Designing an antibody Fv against GTP-binding protein SAR1A

Target, SAR1A from Pentapetalae: MKVDAVVYLVDSCDKERFAESKKELDALLSDEALTNVPFLILGNKIDISYAASEDKLRYSLGLTNFTTGKGKVNLADSNVRPLEVFMCSIVRKMGYGDGFKWLSQYIK

Starting Fv, numbered sequentially along each chain: VH: EVQLVESGGGLVQPGGSLRLSCAASGYTFDDYYINWVRQAPGKGLEWVGRIGTKYDFIQYSGKFKGRFTISADTSKNTAYLQMNSLRAEDTAVYYCARSSIENPGVFEVWGQGTLVTVSS VL: DIQMTQSPSSLSASVGDRVTITCRSSQSILLLNTKRYLEWYQQKPGKAPKLLIYKISNLQSGVPSRFSGSGSGTDFTLTISSLQPEDFATYYCFQATPISSTFGQGTKVEIK

This is the structural model for those sequences.
């Protein structure tokens, strides 16, 4: 099976499940089939006032210093797999557009 | 002055338990990870795990799964390593080391270590 | 966990020699989205380790310029351009990843 990208969705309000979400994400990151596949992590439900911040989600997933940047990213220098966190609300149609725009720069 | 001081080491029988402490001072405890690293006599360094207290993050080496528990008390600026079901191969000097959240593998500050001996 | 394998396990050298130590990560480390967080540590008997190099090639403050780091992919190198008496020690590489962190097994540098 050939995969062009991983989109990993996390419920930002369900903080009790963040450790489980990390475990599942770690399994995907370790999968040999996904070695060169970009990862878009979406922290969903930002429309709810008590949703976790991006900083808390990054920290809880162990990603604080392992994301590759949200701007234009030059991959010429690295074997770095693109990976980033974007906060969104699917029901309010907010934030995921920027995430998919970021992702599209790594998919042909 | 940033300091880390380990304590709680000693002699313990196989199957026993011991809790190590890492007392930190001179910085804002929530802003950094505390890492546990051990070294058996004559052997190399072995990373045990880390804790970050800003959002209660804990990470373990797979080698120690289920037997070691890392915790912290932020009111005392202290991290702990609880070791259960101890075996002879757990005999080691145990260090704590601080790393920034930005650079989790950069251990700029180390304690002096505390010796744990597991022997009948 | 990811394995970090150092080579050689030990070496003997004289003051003034150029010394090269290598560190190789297992294939699985390339499966983790890693910015290249590879560090080198020096340890003398009875002492805690001391950071020499961070992020592959950056010298820690206070570390002499005879130490340098390089590498890419799975292969990383620590070089001491002209070995000094205080450099006889054991050297470790270390890599942090989102999943776990791992030391190499160490390389002992001894006086010839």
């Amino acid at each position: 099976m050939k995969v062009d990208a991983v989109v990993y969705l996390v419920d930002s309000c369900d903080k009790e499940r963040f450790a489980e979400s990390k475990k599942e994400l770690d399994a995907l990151l370790s999968d040999e089939a996904l070695t060169n596949v970009p990862f878009l992590i979406l922290g969903n439900k930002i429309d709810i006032s008590y949703a976790a911040s991006e900083d808390k989600l990054r920290y809880s997933l162990g990603l604080t210093n392992f994301t590759t940047g949200k701007g234009k990213v030059n991959l010429a220098d690295s074997n770095v797999r693109p990976l980033e966190v974007f906060m969104c609300s699917i029901v309010r149609k907010m934030g995921y557009g920027d995430g998919f725009k970021w992702l599209s720069q790594y998919i042909k | 002055e940033v300091q880390l001081v380990e304590s709680g080491g000693g002699l313990v029988q196989p199957g026993g338990s011991l809790r190590l402490s890492c007392a930190a001072s001179g910085y804002t405890f929530d802003d950094y990870y505390i890492n546990w690293v051990r070294q058996a006599p004559g052997k190399g360094l072995e990373w045990v795990g880390r804790i970050g207290t800003k959002y209660d993050f804990i990470q373990y080496s797979g080698k120690f799964k289920g037997r070691f528990t890392i915790s912290a008390d932020t009111s005392k600026n202290t991290a702990y390593l609880q070791m259960n079901s101890l075996r002879a191969e757990d005999t080691a000097v145990y260090y704590c080391a601080r790393s920034s959240i930005e650079n989790p593998g950069v251990f700029e500050v180390w304690g002096q270590g505390t010796l744990v001996t597991v022997s009948s | 966990d990811i394995q970090m394998t150092q080579s050689p396990s030990s070496l003997s050298a004289s003051v003034g020699d150029r010394v090269t130590i290598t560190c190789r990560s297992s294939q699985s480390i390339l499966l983790l989205n890693t910015k290249r967080y590879l560090e080198w540590y020096q340890q003398k008997p009875g002492k805690a380790p001391k950071l020499l190099i961070y992020k592959i090639s950056n010298l820690q403050s206070g570390v002499p310029s005879r130490f340098s780091g390089s590498g890419s992919g799975t292969d990383f190198t620590l070089t001491i351009s002209s070995l000094q008496p205080e450099d006889f020690a054991t050297y470790y590489c270390f890599q942090a990843t989102p999943i776990s962190s791992t030391f190499g097994q160490g390389t002992k540098v001894e006086i010839k």

Every structure and binding outcome here comes from prediction, and nothing has been measured.

1. Q: Is VH I101Q predicted to improve binding, or is it a liability? A: Neither; it is about neutral, and the starting design remains the current lead. In CDR-H3, VH I101 rests against target Y59 and T64. Glutamine keeps the Y59 contact but gives up T64, while VL I99 picks up target S30. The methylene groups of glutamine may supply enough nonpolar surface to stand in for isoleucine beside the tyrosine ring.

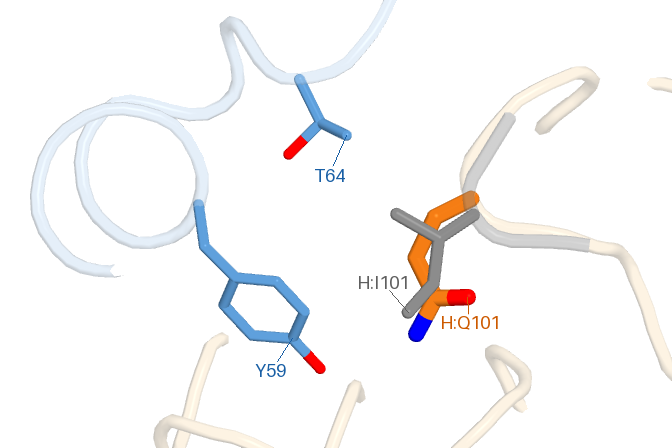
VH I101Q beside target Y59 and T64, with the old side chain in gray, the new one in orange and target residues in blue. In every panel, a dashed line is a polar contact in that particular model; the description keeps to bonds found in a majority of the models.

2. Q: Does VL L31N reduce the binder's predicted affinity for the target? A: No, it raises it, and this variant becomes the current lead. The CDR-L1 leucine lies against target S30 and T35 and makes a backbone hydrogen bond to target R81. Asparagine trades that packing for a hydrogen bond to the T35 backbone, and its main chain bonds to that of R81. A small amide plausibly suits these target loops because their backbone offers polar partners that a leucine side chain cannot use.

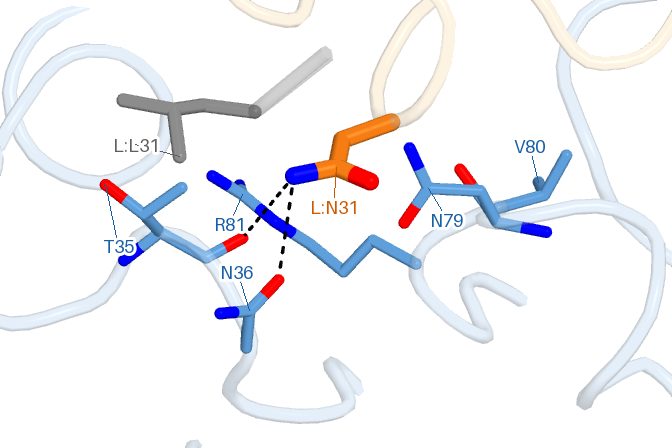
VL L31N near target T35, N36, N79, V80 and R81, with the earlier binder superimposed on the new pose.

3. Q: Would the variant with VH G52M and VL N31E/A96D/P98H be expected to bind less well than the current lead? A: Yes, far less well, and it is dropped. In the lead, VH G52 makes a backbone hydrogen bond to target Y59, and VL N31 bonds to target T35 and R81. In CDR-L3, VL A96 grazes target F66, while VL P98 sits against target L63 and F66 and bonds through its backbone to target K22. The variant cannot be placed reliably, so its contacts are unknown. Added charge and polarity beside a hydrophobic patch could be responsible, as could bulk in place of glycine, but no edit is isolated.

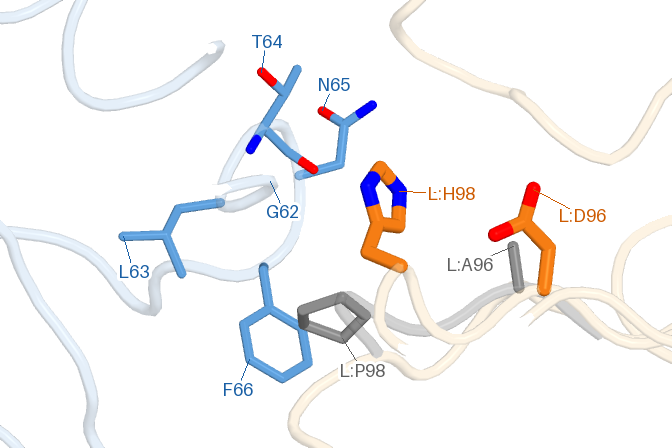
VL A96D/P98H beside the target stretch from G62 to F66.

4. Q: Hypothetically, would VH Y55V/P104G make this binder worse at binding the target or better? A: Much worse, by prediction, so the current lead stands. VH Y55 in CDR-H2 lies along target D55, K56 and Y59, all helical residues, and hydrogen bonds to D55. VH P104 in CDR-H3 meets target F66. No dependable binding mode emerges for the variant. Both edits remove packing surface and glycine may also loosen CDR-H3, though their effects cannot be separated.

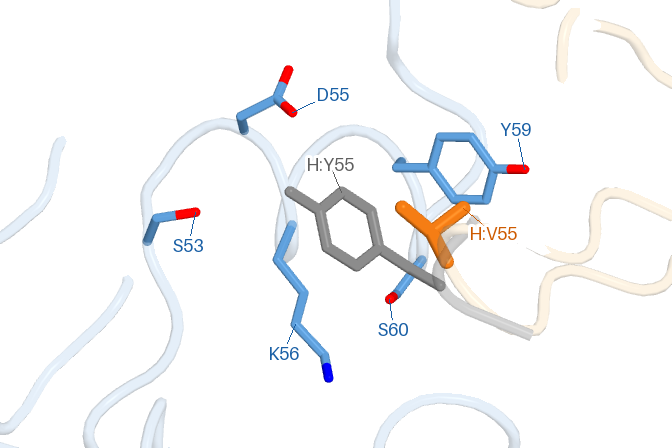
VH Y55V near target D55, K56, Y59 and S60, with the variant superimposed on the earlier design's pose.

5. Q: Would VH Y55V/F57Y with VL T34I/P98A help or hurt the modelled interaction? A: Hurt, severely, and none of these edits is kept. Beforehand, VH Y55 covers target D55, K56 and Y59, and VH F57 fits against target K22, Y59, S60 and G62. VL T34 hydrogen bonds to the backbone of target F66 and touches T68 and V80, while VL P98 meets target L63 and F66. The new arrangement is too uncertain to interpret. VH Y55V recurs from variant 4, which casts suspicion on losing that ring, but it is accompanied by other edits both times.

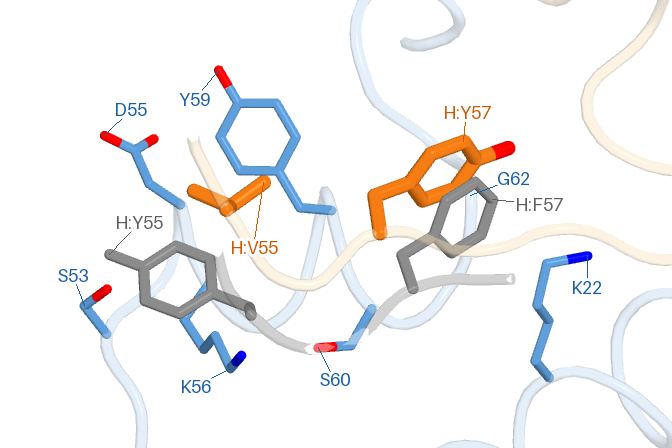
VH Y55V/F57Y among target K22, D55, K56, Y59, S60 and G62.

6. Q: Does VH Y55E/F57W with VL P98H/I99M affect how the binder binds the target? A: It seems to: predicted binding weakens greatly, and the current lead is unchanged. The edits replace the CDR-H2 rings around target Y59, the CDR-L3 proline against target L63 and F66, and the isoleucine against target D26, L29 and S30. There is no trustworthy complex from which to read new contacts. Glutamate might be repelled by target D55, and tryptophan or histidine might crowd their sites, but these remain conjectures.

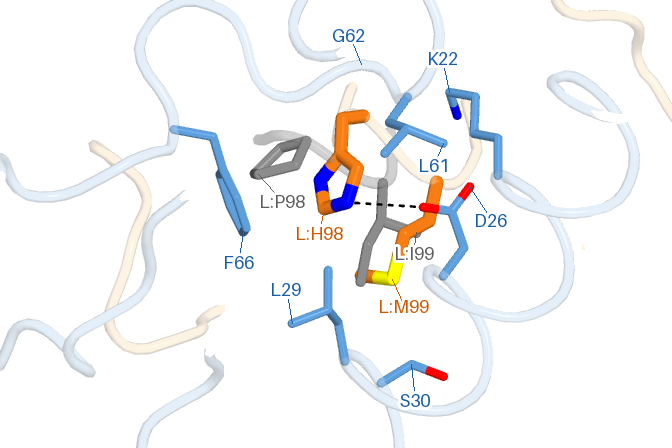
VL P98H/I99M with target K22, D26, L29, S30, G62 and F66.

7. Q: Is VH P104S expected to improve binding, or is it a liability? A: It is a predicted liability, and proline stays. VH P104 leans on target F66, whereas serine finds no consistent partner. The backbone hydrogen bonds from VH T53 and K54 to target Y59 also disappear. A small polar side chain is probably a poor match for the F66 ring, and the disturbance appears to extend into CDR-H2.

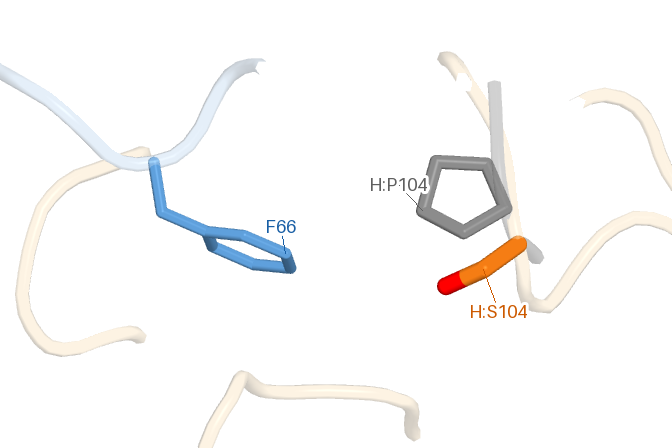
VH P104S beside target F66.

8. Q: Does VH Y55F/P104F with VL L32F/I56A reduce the computed affinity? A: No, it raises it, and all four edits enter the current lead. VH F55 retains the packing against target D55, K56 and Y59 without tyrosine's hydrogen bond to D55, and VH K54 loses its salt bridge to that aspartate. VH F104 reaches target G62 as well as F66. VL F32 contacts target L29 as leucine did, and VL position 56 in CDR-L2 has no stable contact before or after. No single edit can take the credit, but the polar links to target D55 look dispensable in this setting, and aromatic packing appears well suited to the surface.

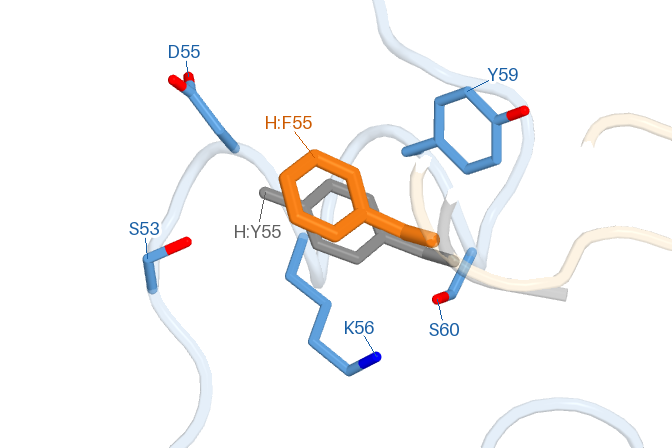
VH Y55F alongside target S53, D55, K56, Y59 and S60.

9. Q: Would the VL L30P/F32Y/N33P/Y37N variant be predicted to bind less well than the current lead? A: Yes, less well, so it is set aside. Within CDR-L1, VL Y32 adds target F66 and L83 to its L29 contact, and VL P33 settles against target F66, T67 and T68, where asparagine only brushed V80. VL position 30 stays marginal. However, VL N37 hardly reaches target F66, which tyrosine packed against, and VL I99 loses target S30. The missing ring, or strain from two prolines in one loop, may outweigh the new packing.

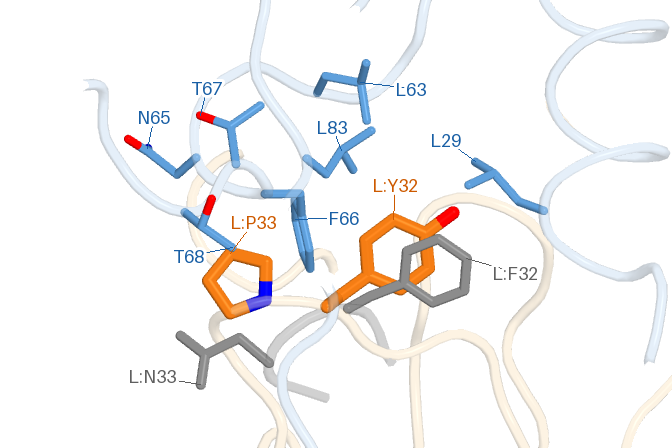
VL F32Y/N33P with target L29, F66, T67, T68 and L83.

10. Q: Hypothetically, would VL I99V make binding worse or better? A: Neither better nor worse in the prediction, and the current lead keeps isoleucine. Valine, one carbon smaller, holds on to target D26 and L29 but no longer reaches S30. This suggests that packing against the former residues matters more for this CDR-L3 position than reaching further along the helix.

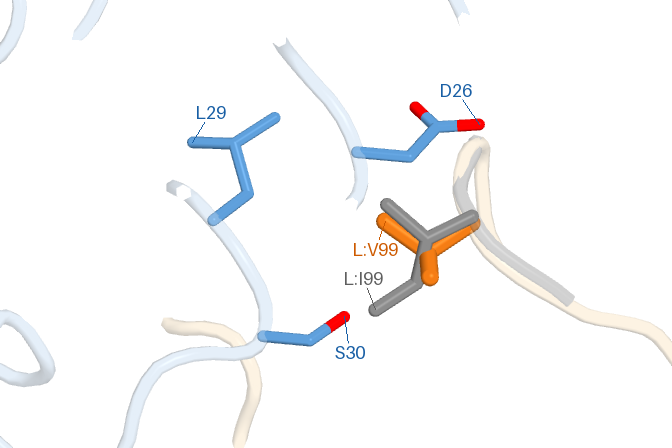
VL I99V beside target D26, L29 and S30.

11. Q: Would VL N31Q/I99V help or hurt the predicted interaction? A: Neither, really, and the pair is not adopted. In the current lead, VL N31 now only skims target T35 and R81. The longer glutamine touches and hydrogen bonds to T35 and makes a backbone bond to R81, while VL N33 gains a bond to the backbone of target F66. VL V99 again loses target S30. Since valine alone is neutral, glutamine seems to add little, perhaps because its hydrogen bonds merely replace ones to water.

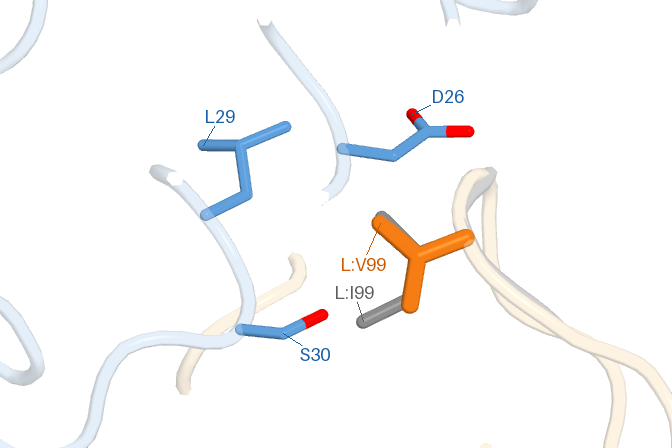
The VL I99V edit of this pair, with target D26, L29 and S30.

12. Q: Does VH Y33V affect how the binder binds the target? A: It seems to: modelled binding weakens sharply, and tyrosine is retained. VH Y33 in CDR-H1 presses against target Y59, which valine scarcely reaches. VH T53 and K54 lose their backbone hydrogen bonds to Y59, and K54 loses its packing there too. Gains between VL N31 and target R81, and between VL Y37 and target N65, do not compensate. The ring of VH Y33 likely helps seat target Y59 where CDR-H2 can grip it.

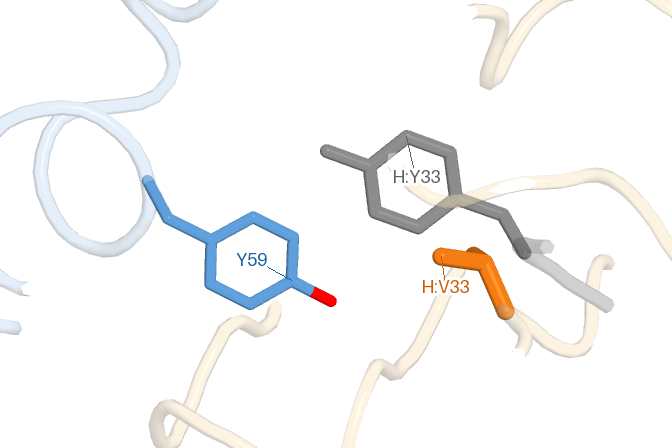
VH Y33V next to target Y59.

13. Q: Is VH E102D with VL Y37R predicted to improve binding, or is it a liability? A: It improves predicted binding, and both edits join the current lead. VH E102 in CDR-H3 bonds to target N65 through its backbone, whereas the shorter aspartate uses its side chain. VL R37 lies against target F66 as tyrosine did. Packing also spreads, with VL F32 reaching target F66, VL N33 reaching target T68 and VL P98 reaching target G62. Arginine's long chain and flat cationic tip can suit an aromatic ring that the asparagine of variant 9 hardly reached, although either edit could account for the gain.

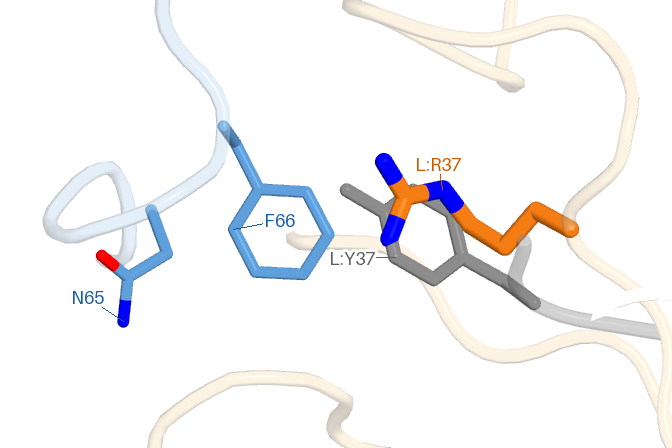
VL Y37R beside target N65 and F66.

14. Q: Does VL I29N reduce the binder's expected affinity? A: Yes, it reduces it, and isoleucine stays. VL I29 in CDR-L1 rests on target T35, while asparagine makes no lasting contact. VL N33 also comes away from target F66, and VH D56 loses its backbone hydrogen bond to target S60. Unlike VL position 31, this site seems to call for a nonpolar side chain, possibly to support the loop as well as to touch the target.

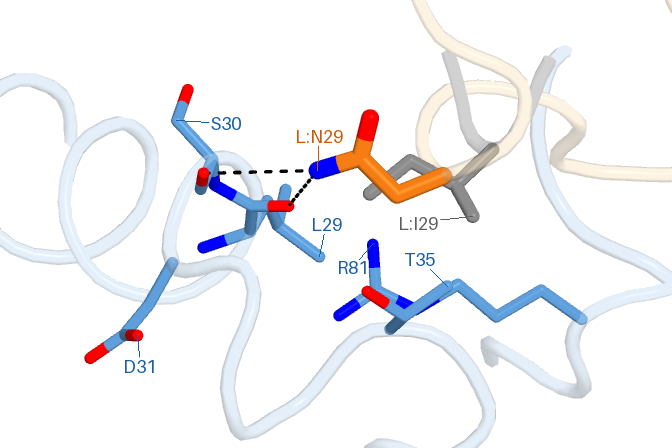
VL I29N near target L29, S30, D31, T35 and R81.

15. Q: Would the VH F57A variant be expected to bind less well than the current lead? A: Yes, far less well, so phenylalanine remains. Its ring spans target K22, Y59, S60 and G62, and with only a methyl group left the binder has no reliable placement. Because this edit is made alone, it points to the CDR-H2 ring as an anchor of the interface.

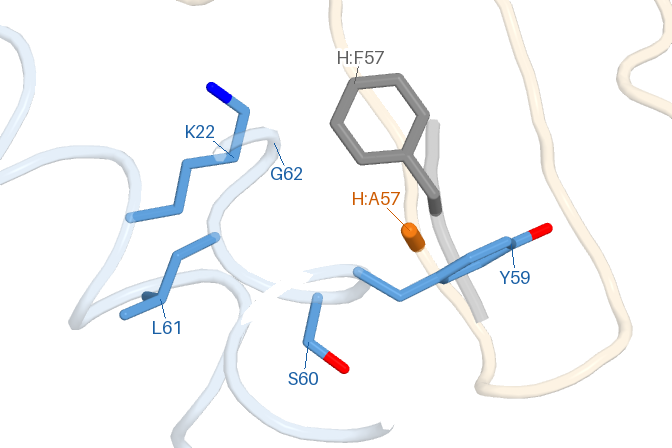
VH F57A among target K22, Y59, S60, L61 and G62.

The best design overall is variant 13, which carries VH Y55F/E102D/P104F and VL L31N/L32F/Y37R/I56A. It is predicted to bind far better than the start, with moderate confidence in its modelled interface.

Final sequence: VH: EVQLVESGGGLVQPGGSLRLSCAASGYTFDDYYINWVRQAPGKGLEWVGRIGTKFDFIQYSGKFKGRFTISADTSKNTAYLQMNSLRAEDTAVYYCARSSIDNFGVFEVWGQGTLVTVSS VL: DIQMTQSPSSLSASVGDRVTITCRSSQSILNFNTKRRLEWYQQKPGKAPKLLIYKASNLQSGVPSRFSGSGSGTDFTLTISSLQPEDFATYYCFQATPISSTFGQGTKVEIK

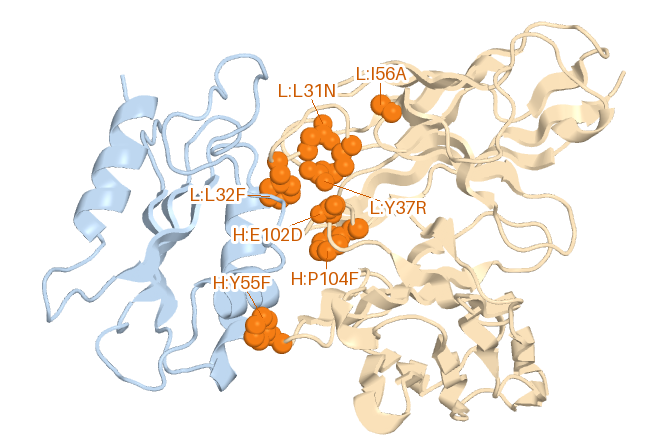
The whole final complex, with the target in pale blue, the binder in pale orange and side chains that differ from the start as orange spheres.

The predictions favor a binder that encloses two aromatic target residues, Y59 and F66. Around Y59 they favor rings at VH positions 33, 55 and 57, supported by backbone hydrogen bonds from CDR-H2. The evidence is clearest for VH Y33 and F57, where shrinking either alone is very costly. At VH position 55, phenylalanine serves without a hydroxyl.

Around target F66, the predictions favor side chains with ample packing surface: phenylalanine or proline at VH position 104, phenylalanine at VL position 32, arginine or tyrosine at VL position 37, and proline at VL position 98, with VH D102 bonding to target N65 nearby. Most of these preferences rest on combined edits and are less certain. Toward target D26, L29 and T35, the favored choices are isoleucine or valine at VL position 99, isoleucine at VL position 29, and an amide rather than leucine at VL position 31.

The predictions disfavor trimming the rings around target Y59 and placing small polar residues at VH position 104 or VL position 29. Every combination that replaces VL P98 also fares badly. Extra hydrogen bonds or packing at the edge of the site do not by themselves bring better predicted binding.